Substitutions in a nanobody against a DUF7848 protein

The target is a DUF7848 domain-containing protein from Streptomyces shenzhenensis: MTAVVRTAAYPALTSRITLDDLPVRRWVECANCIESQDIEHTTEAEAWAEEHHDAHPGHSRFRIVRQTGWRIDPSAEAICGATTLLPLTFIELEKRVVGVDWTGVVVTCDDEPHAGPNHCGPLVIDGQHKGTYHWTASAP

The starting nanobody, numbered sequentially along its chain, is: EVKLVESGGGLVQPGGSLRLSCAASGSIPSDNVMGWYRQTPGKQRDLVADIINEKGFFYGDSVKGRFTISRDNTKNTVYLQMNSLKPEDTAVYYCYGFGKRLGLYWGQGTQVTVSS

Every structure and binding outcome described here is a computational prediction, and none is a measurement.

The first variant makes two substitutions in the nanobody, V33->I in CDR1 and L104->V in CDR3. V33 rests against target T89 and L93, and L104 against target V97. Predicted binding strength seems level with the starting design. I33 also reaches target F90 and V104 reaches R96, while binder K55 loses its backbone hydrogen bond to target T136. These small hydrophobic exchanges bring no net benefit, so the starting sequence remains the working design.

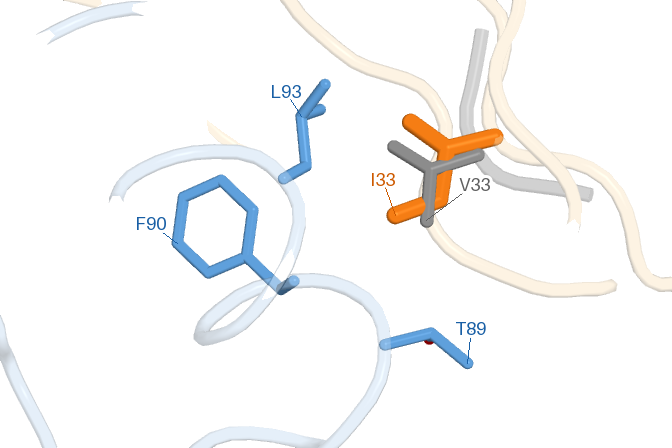
V33->I beside target T89, F90 and L93, with the old side chain in gray, the new one in orange and target residues in blue. Dashes in these pictures mark polar contacts in a single prediction; the text follows the consensus of the predictions, so the two can differ.

Next comes F57->I in CDR2, where F57 lies against target H134 and shares a backbone hydrogen bond with it. It would seem that the substitution leaves predicted affinity higher. I57 keeps the hydrogen bond and gives up the side-chain contact. The contacts do not explain the gain, although a β-branched residue may favor the extended backbone needed to pair with a target strand. F57->I enters the working design.

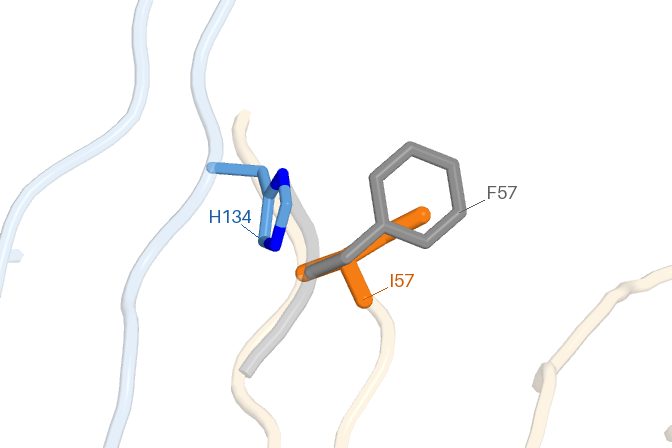
F57->I beside target H134.

Y96->P and K100->Y both alter CDR3. Y96 touches target L93, while K100 has no lasting contact with the target. In this binder, the pair is predicted to boost binding. P96 meets target L93 and V97, and Y100 meets L88 and T89. Framework residue Y37 now contacts target L93 and E94 and hydrogen-bonds to the latter, although binder L104 leaves V97. A smaller residue at 96 may let the target helix settle against the framework, but the two effects cannot be separated. Both substitutions are kept.

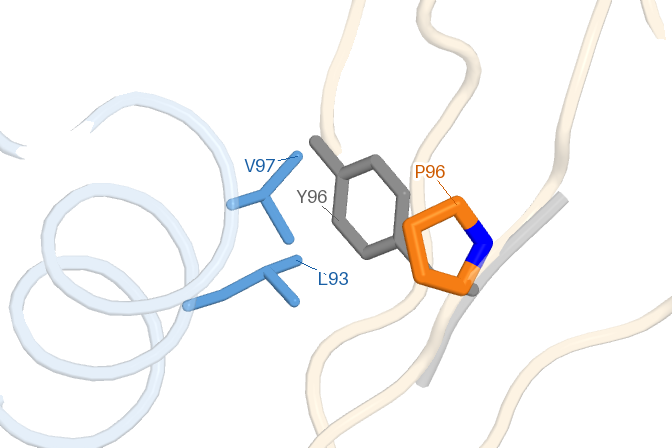
Y96->P beside target L93 and V97, with the old binder superimposed on the new pose.

The next variant combines I57->F with F98->K in CDR3. I57 offers only its backbone bond to target H134, whereas F98 lies across target T89, E92, L93 and R96. Computed binding strength seems far lower than for the working design. F57 regains its H134 contact, but K98 retains only E92 and brings a positive charge near R96. Binder Y100 also loses target T89. Undoing the earlier gain at 57 probably costs something, and exchanging a broad nonpolar contact for charge repulsion plausibly adds to it. Neither substitution is kept.

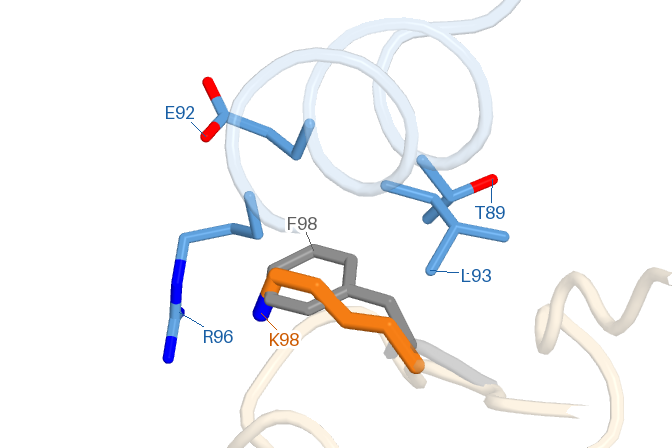
F98->K beside target T89, E92, L93 and R96.

F58->M in CDR2 is paired with Y100->T. F58 sits among target F90, L123, G131, T132 and Y133, and Y100 touches target L88 and T89. It would seem that these substitutions leave modelled affinity lower. M58 touches only target F90 and W102, and T100 makes no regular contact. Binder D61 gains contacts with target K130 and G131, evidently without compensating. Either lost ring could account for the decline, and the working design stands.

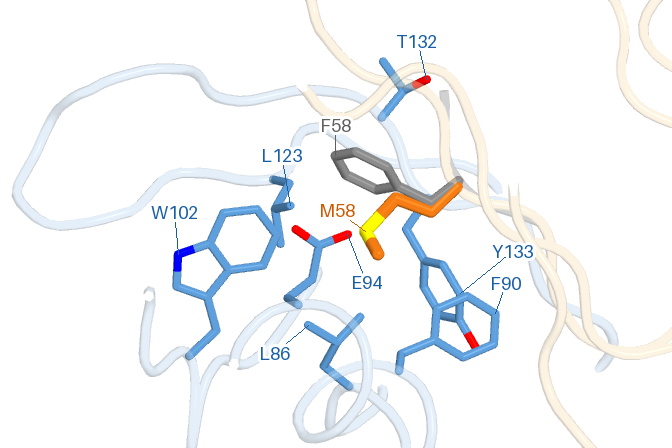
F58->M among target residues including F90, W102, L123, T132 and Y133.

D31->L in CDR1 comes with K55->G in CDR2. D31 only grazes target T89, while K55 lies against target T136 and bonds to its backbone. In this binder, the pair does not alter predicted binding. L31 finds no stable partner, and G55 leaves T136 and just brushes H134. Binder N32 and L47 gain contacts with target T89 and W102 respectively, while V33 loses F90. The T136 interaction appears dispensable, or at least easily offset. The variant is set aside.

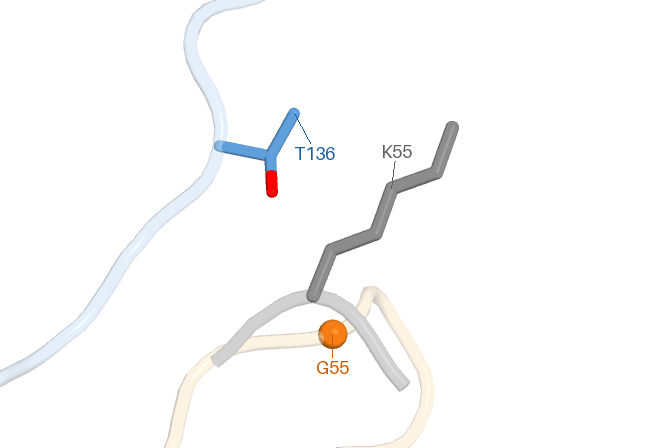
K55->G beside target T136.

R101->G removes a long, charged CDR3 side chain that has no persistent contact with the target. Predicted binding strength seems level with the working design. G101 makes no contact either, and the only addition is binder L47 against target W102. Position 101 probably lies outside the interface, and the working design retains arginine.

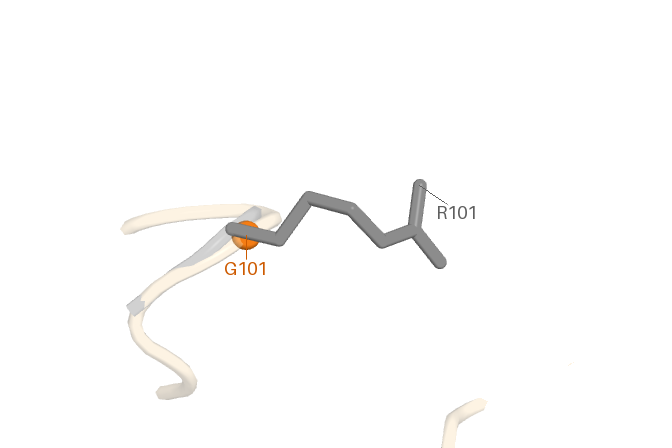
R101->G, with no target residue near enough to be drawn.

L104->V is now tested alone, in a design where L104 leans on target R96. It would seem that the substitution leaves computed affinity where it was. V104 holds the same contact, and binder L47 again reaches target W102. The shorter side chain apparently covers this part of the helix adequately, but it offers no advantage and is not adopted.

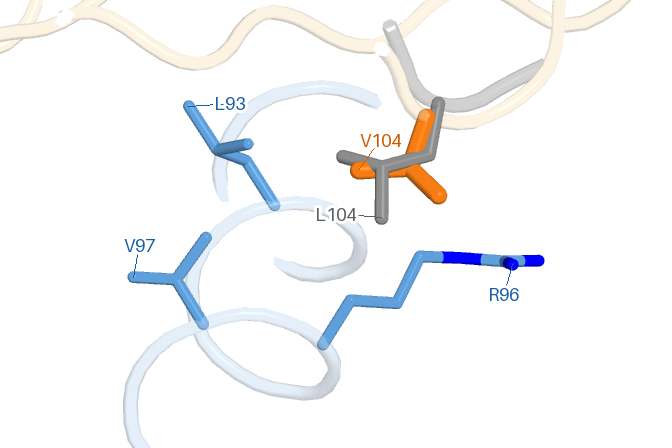
L104->V beside target L93, R96 and V97.

The following variant joins D31->T to F58->W. D31 is at the margin of target T89, and F58 contacts target F90, L123 and the stretch from G131 to Y133. In this binder, the pair is predicted to reduce binding sharply. T31 remains marginal. W58 keeps F90 and L123 but exchanges the G131 to Y133 stretch for target L86, E94 and W102, while binder L47 loses E94. The larger ring is the likelier cause, perhaps because it fits the site poorly. Both substitutions are dropped.

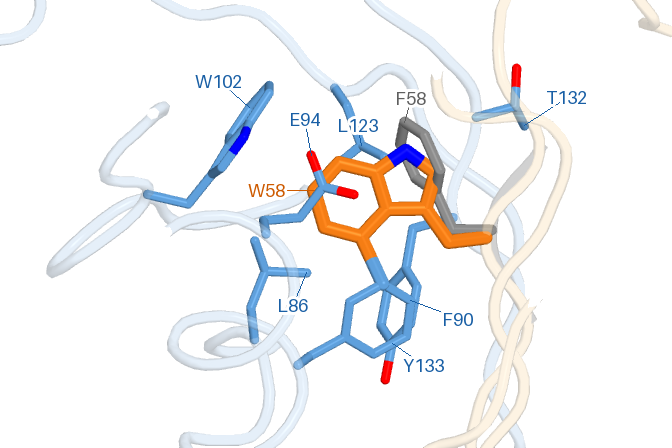
F58->W among target residues including L86, F90, E94, W102 and L123.

D31->S is combined with D50->G in CDR2. D31 skims target T89, while D50 touches target F90 and sits near the like charge of E94. Modelled binding strength seems level with the working design. S31 still skims T89, and G50 loses the F90 contact along with the charge. Nearby framework contacts reshuffle, and binder F58 loses target Y133. Relief from repulsion may be cancelled by poorer packing. The working design is unchanged.

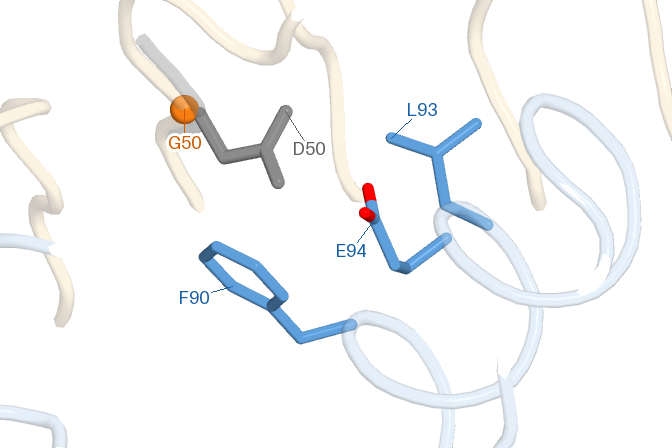
D50->G beside target F90, L93 and E94.

F58->W is next paired with L104->G. F58 bridges target F90 and the strand residues around L123 and Y133, and L104 rests on target R96. It would seem that the pair leaves predicted affinity much lower. W58 keeps most of the old partners, losing T132 and adding W102, and G104 scarcely reaches R96. Binder Y37 and Y100 lose helix contacts as well. Tryptophan is again suspect, although the missing leucine may contribute. Neither substitution is carried forward.

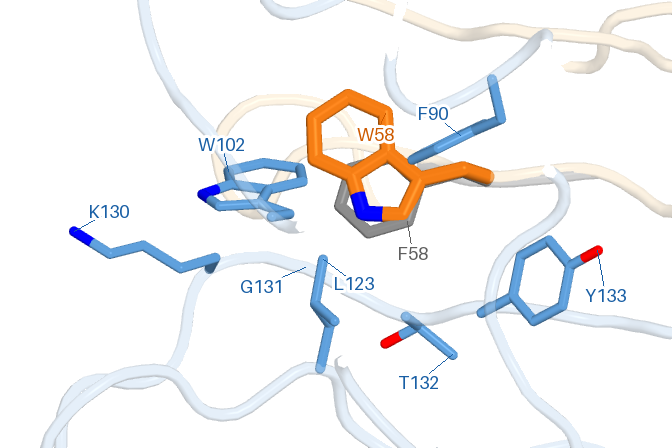
F58->W among target residues including F90, W102, L123, G131 and Y133.

I57->V shortens the residue whose backbone pairs with target H134. In this binder, the substitution does not alter computed binding. V57 preserves the hydrogen bond, and binder L47 picks up target W102. Valine is also β-branched, so the result fits the idea that backbone preference matters more here than side-chain contact. Isoleucine stays.

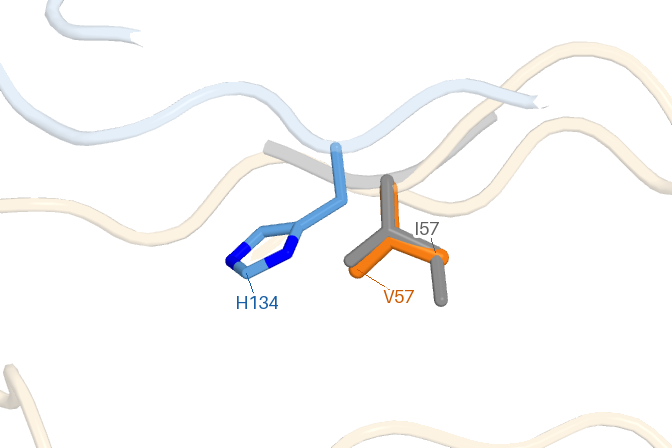
I57->V beside target H134.

The next substitutions are D50->N and Y100->H. D50 contacts target F90 with its carboxylate near E94, and Y100 contacts target L88 and T89. Predicted binding strength seems higher than for the working design. N50 keeps F90 without the repulsion, and H100 keeps T89 alone. Binder F58 and D61 gain target K130 and binder R45 gains V97, while Y37 and K55 lose some packing. Unlike glycine, asparagine removes the charge while preserving the shape, which is a plausible explanation, though histidine may share the credit. Both substitutions join the working design.

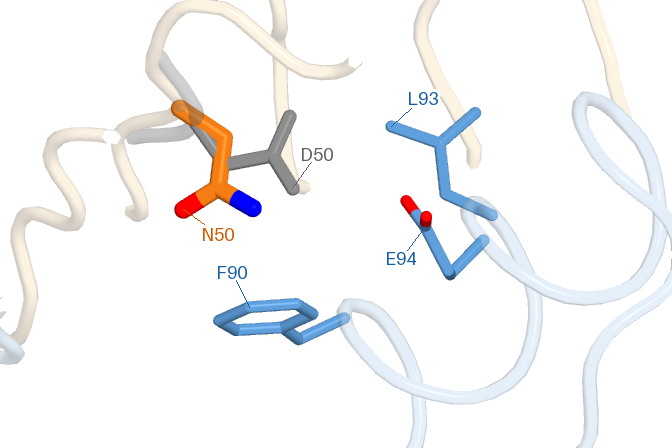
D50->N beside target F90, L93 and E94.

F58->W is now made by itself. In the updated design, F58 touches target F90, L123 and all of K130 through Y133. It would seem that the substitution leaves modelled affinity far lower. W58 retains F90 and L123 but trades the K130 to Y133 strand for E94 and W102, and binder D61 loses its backbone bond to target K130. Here the loss belongs to tryptophan alone, whose bulk probably disturbs the fit of CDR2 against the target. F58 is retained.

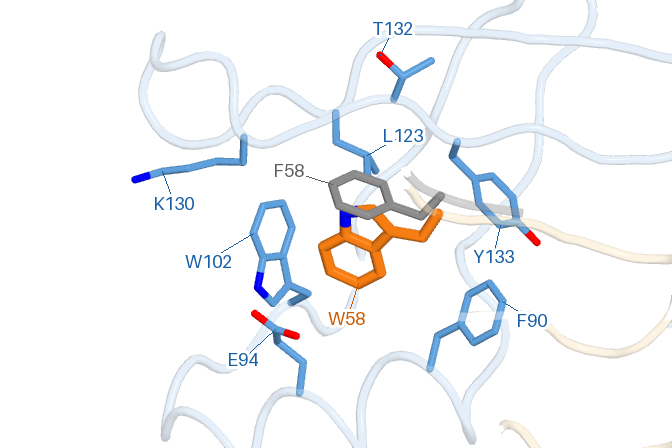
F58->W among target residues including F90, E94, W102, L123 and K130.

I52->L and Y59->W both lie in CDR2. I52 contacts target P87, while Y59 bonds to the backbone of target T132 and rests against H134. In this binder, the pair is predicted to reduce binding. W59 preserves both interactions, but L52 hardly reaches P87. Binder K55 loses its T136 bond, D61 loses packing with K130, and target Y133 passes from binder F58 to I57. The loop seems to sit less well, though either substitution could be responsible. The variant is discarded.

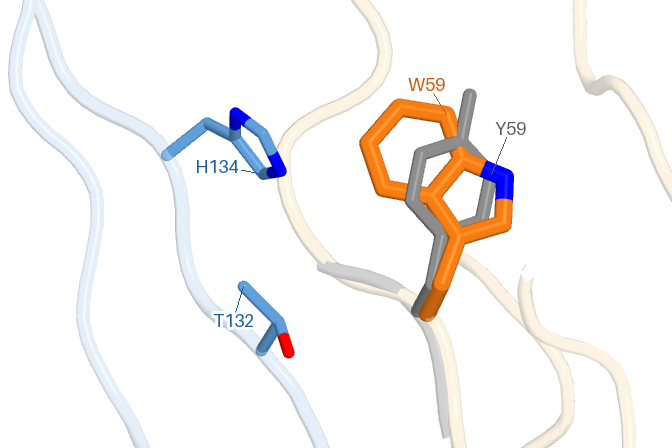
Y59->W beside target T132 and H134.

G97->A and L104->A place two alanines in CDR3. Binder G97 is in faint contact with target L93, and L104 lies against target R96. Computed binding strength seems lower than for the working design. A97 and A104 keep essentially the same partners, so the contacts leave the decline unexplained. The loop may need glycine at 97, or alanine may be too small at 104 where valine suffices. The working design keeps both original residues.

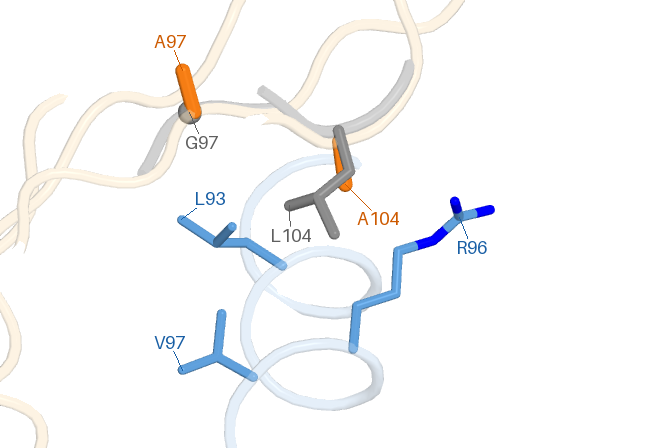
G97->A and L104->A beside target L93, R96 and V97.

F58->I puts a branched aliphatic side chain in place of the ring that meets target F90, L123 and K130 through Y133. It would seem that the substitution leaves predicted affinity lower. I58 keeps F90, L123 and Y133 but loses K130, G131 and T132. Binder L47 gains target W102 and D61 bonds to the backbone of G131, without making up the difference. Hydrophobicity alone appears insufficient at a site that likely suits a flat ring, and phenylalanine stays.

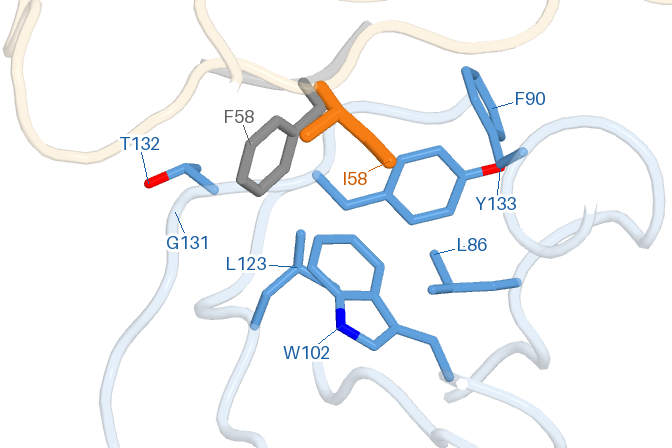
F58->I among target residues including F90, L123, G131, T132 and Y133.

N50->M is combined with F58->W. N50 touches target F90, as does F58, which also reaches target L123 and K130 through Y133. In this binder, the pair is predicted to reduce binding greatly. M50 adds target L93 and W58 keeps every partner of F58, yet binder D61 loses both its backbone bond and its packing with target K130. Touching the same residues does not guarantee the same fit, and the larger ring probably strains its surroundings even here. Neither substitution is adopted.

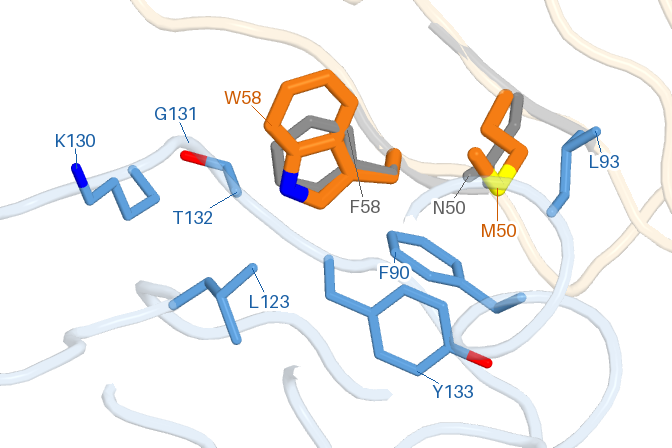
N50->M and F58->W among target residues including F90, L93, L123, K130 and Y133.

The best design overall carries D50->N, F57->I, Y96->P and K100->H, the last reached by way of tyrosine. It is predicted to bind far better than the starting nanobody, and its interface is modelled with confidence.

Its sequence is: EVKLVESGGGLVQPGGSLRLSCAASGSIPSDNVMGWYRQTPGKQRDLVANIINEKGIFYGDSVKGRFTISRDNTKNTVYLQMNSLKPEDTAVYYCPGFGHRLGLYWGQGTQVTVSS

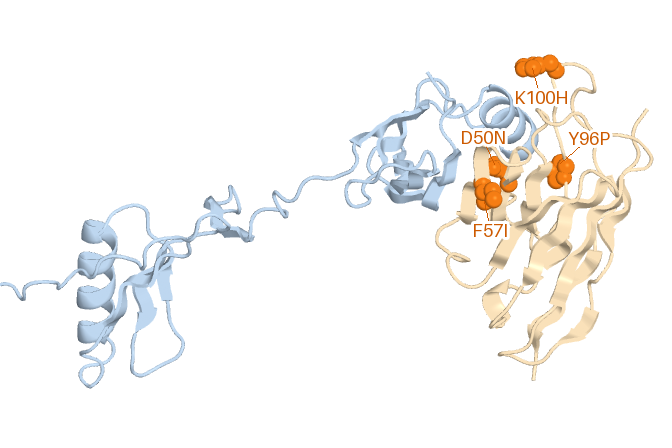
The whole final complex, with the target in pale blue, the binder in pale orange and the side chains that differ from the start as orange spheres.

The predictions favor a binder that covers two neighboring target surfaces. On the helical surface, target F90, L93 and V97 take largely nonpolar partners, supplied by binder V33, Y37, L47, P96, F98 and W106, with Y37 also hydrogen-bonding to target E94. The favored combination has compact proline at 96, phenylalanine at 98, histidine at 100 beside target T89, and neutral asparagine at 50, though each of these was assessed alongside another substitution. Leucine or valine serves at 104.

Along the target strand from H129 to T136, the predictions favor backbone pairing through binder K55, I57, Y59 and D61, with isoleucine or valine preferred to phenylalanine at 57. Between the two surfaces, position 58 shows the clearest preference, which is for phenylalanine. Isoleucine there is predicted to weaken binding, as is the variant containing methionine, and every variant with tryptophan fares far worse.

The predictions also argue, more tentatively, against a positive charge at 98 near target R96, a negative charge at 50 near target E94, and the paired substitutions at 52 and 59 or at 97 and 104. Binder positions 31 and 101 appear to offer little to gain.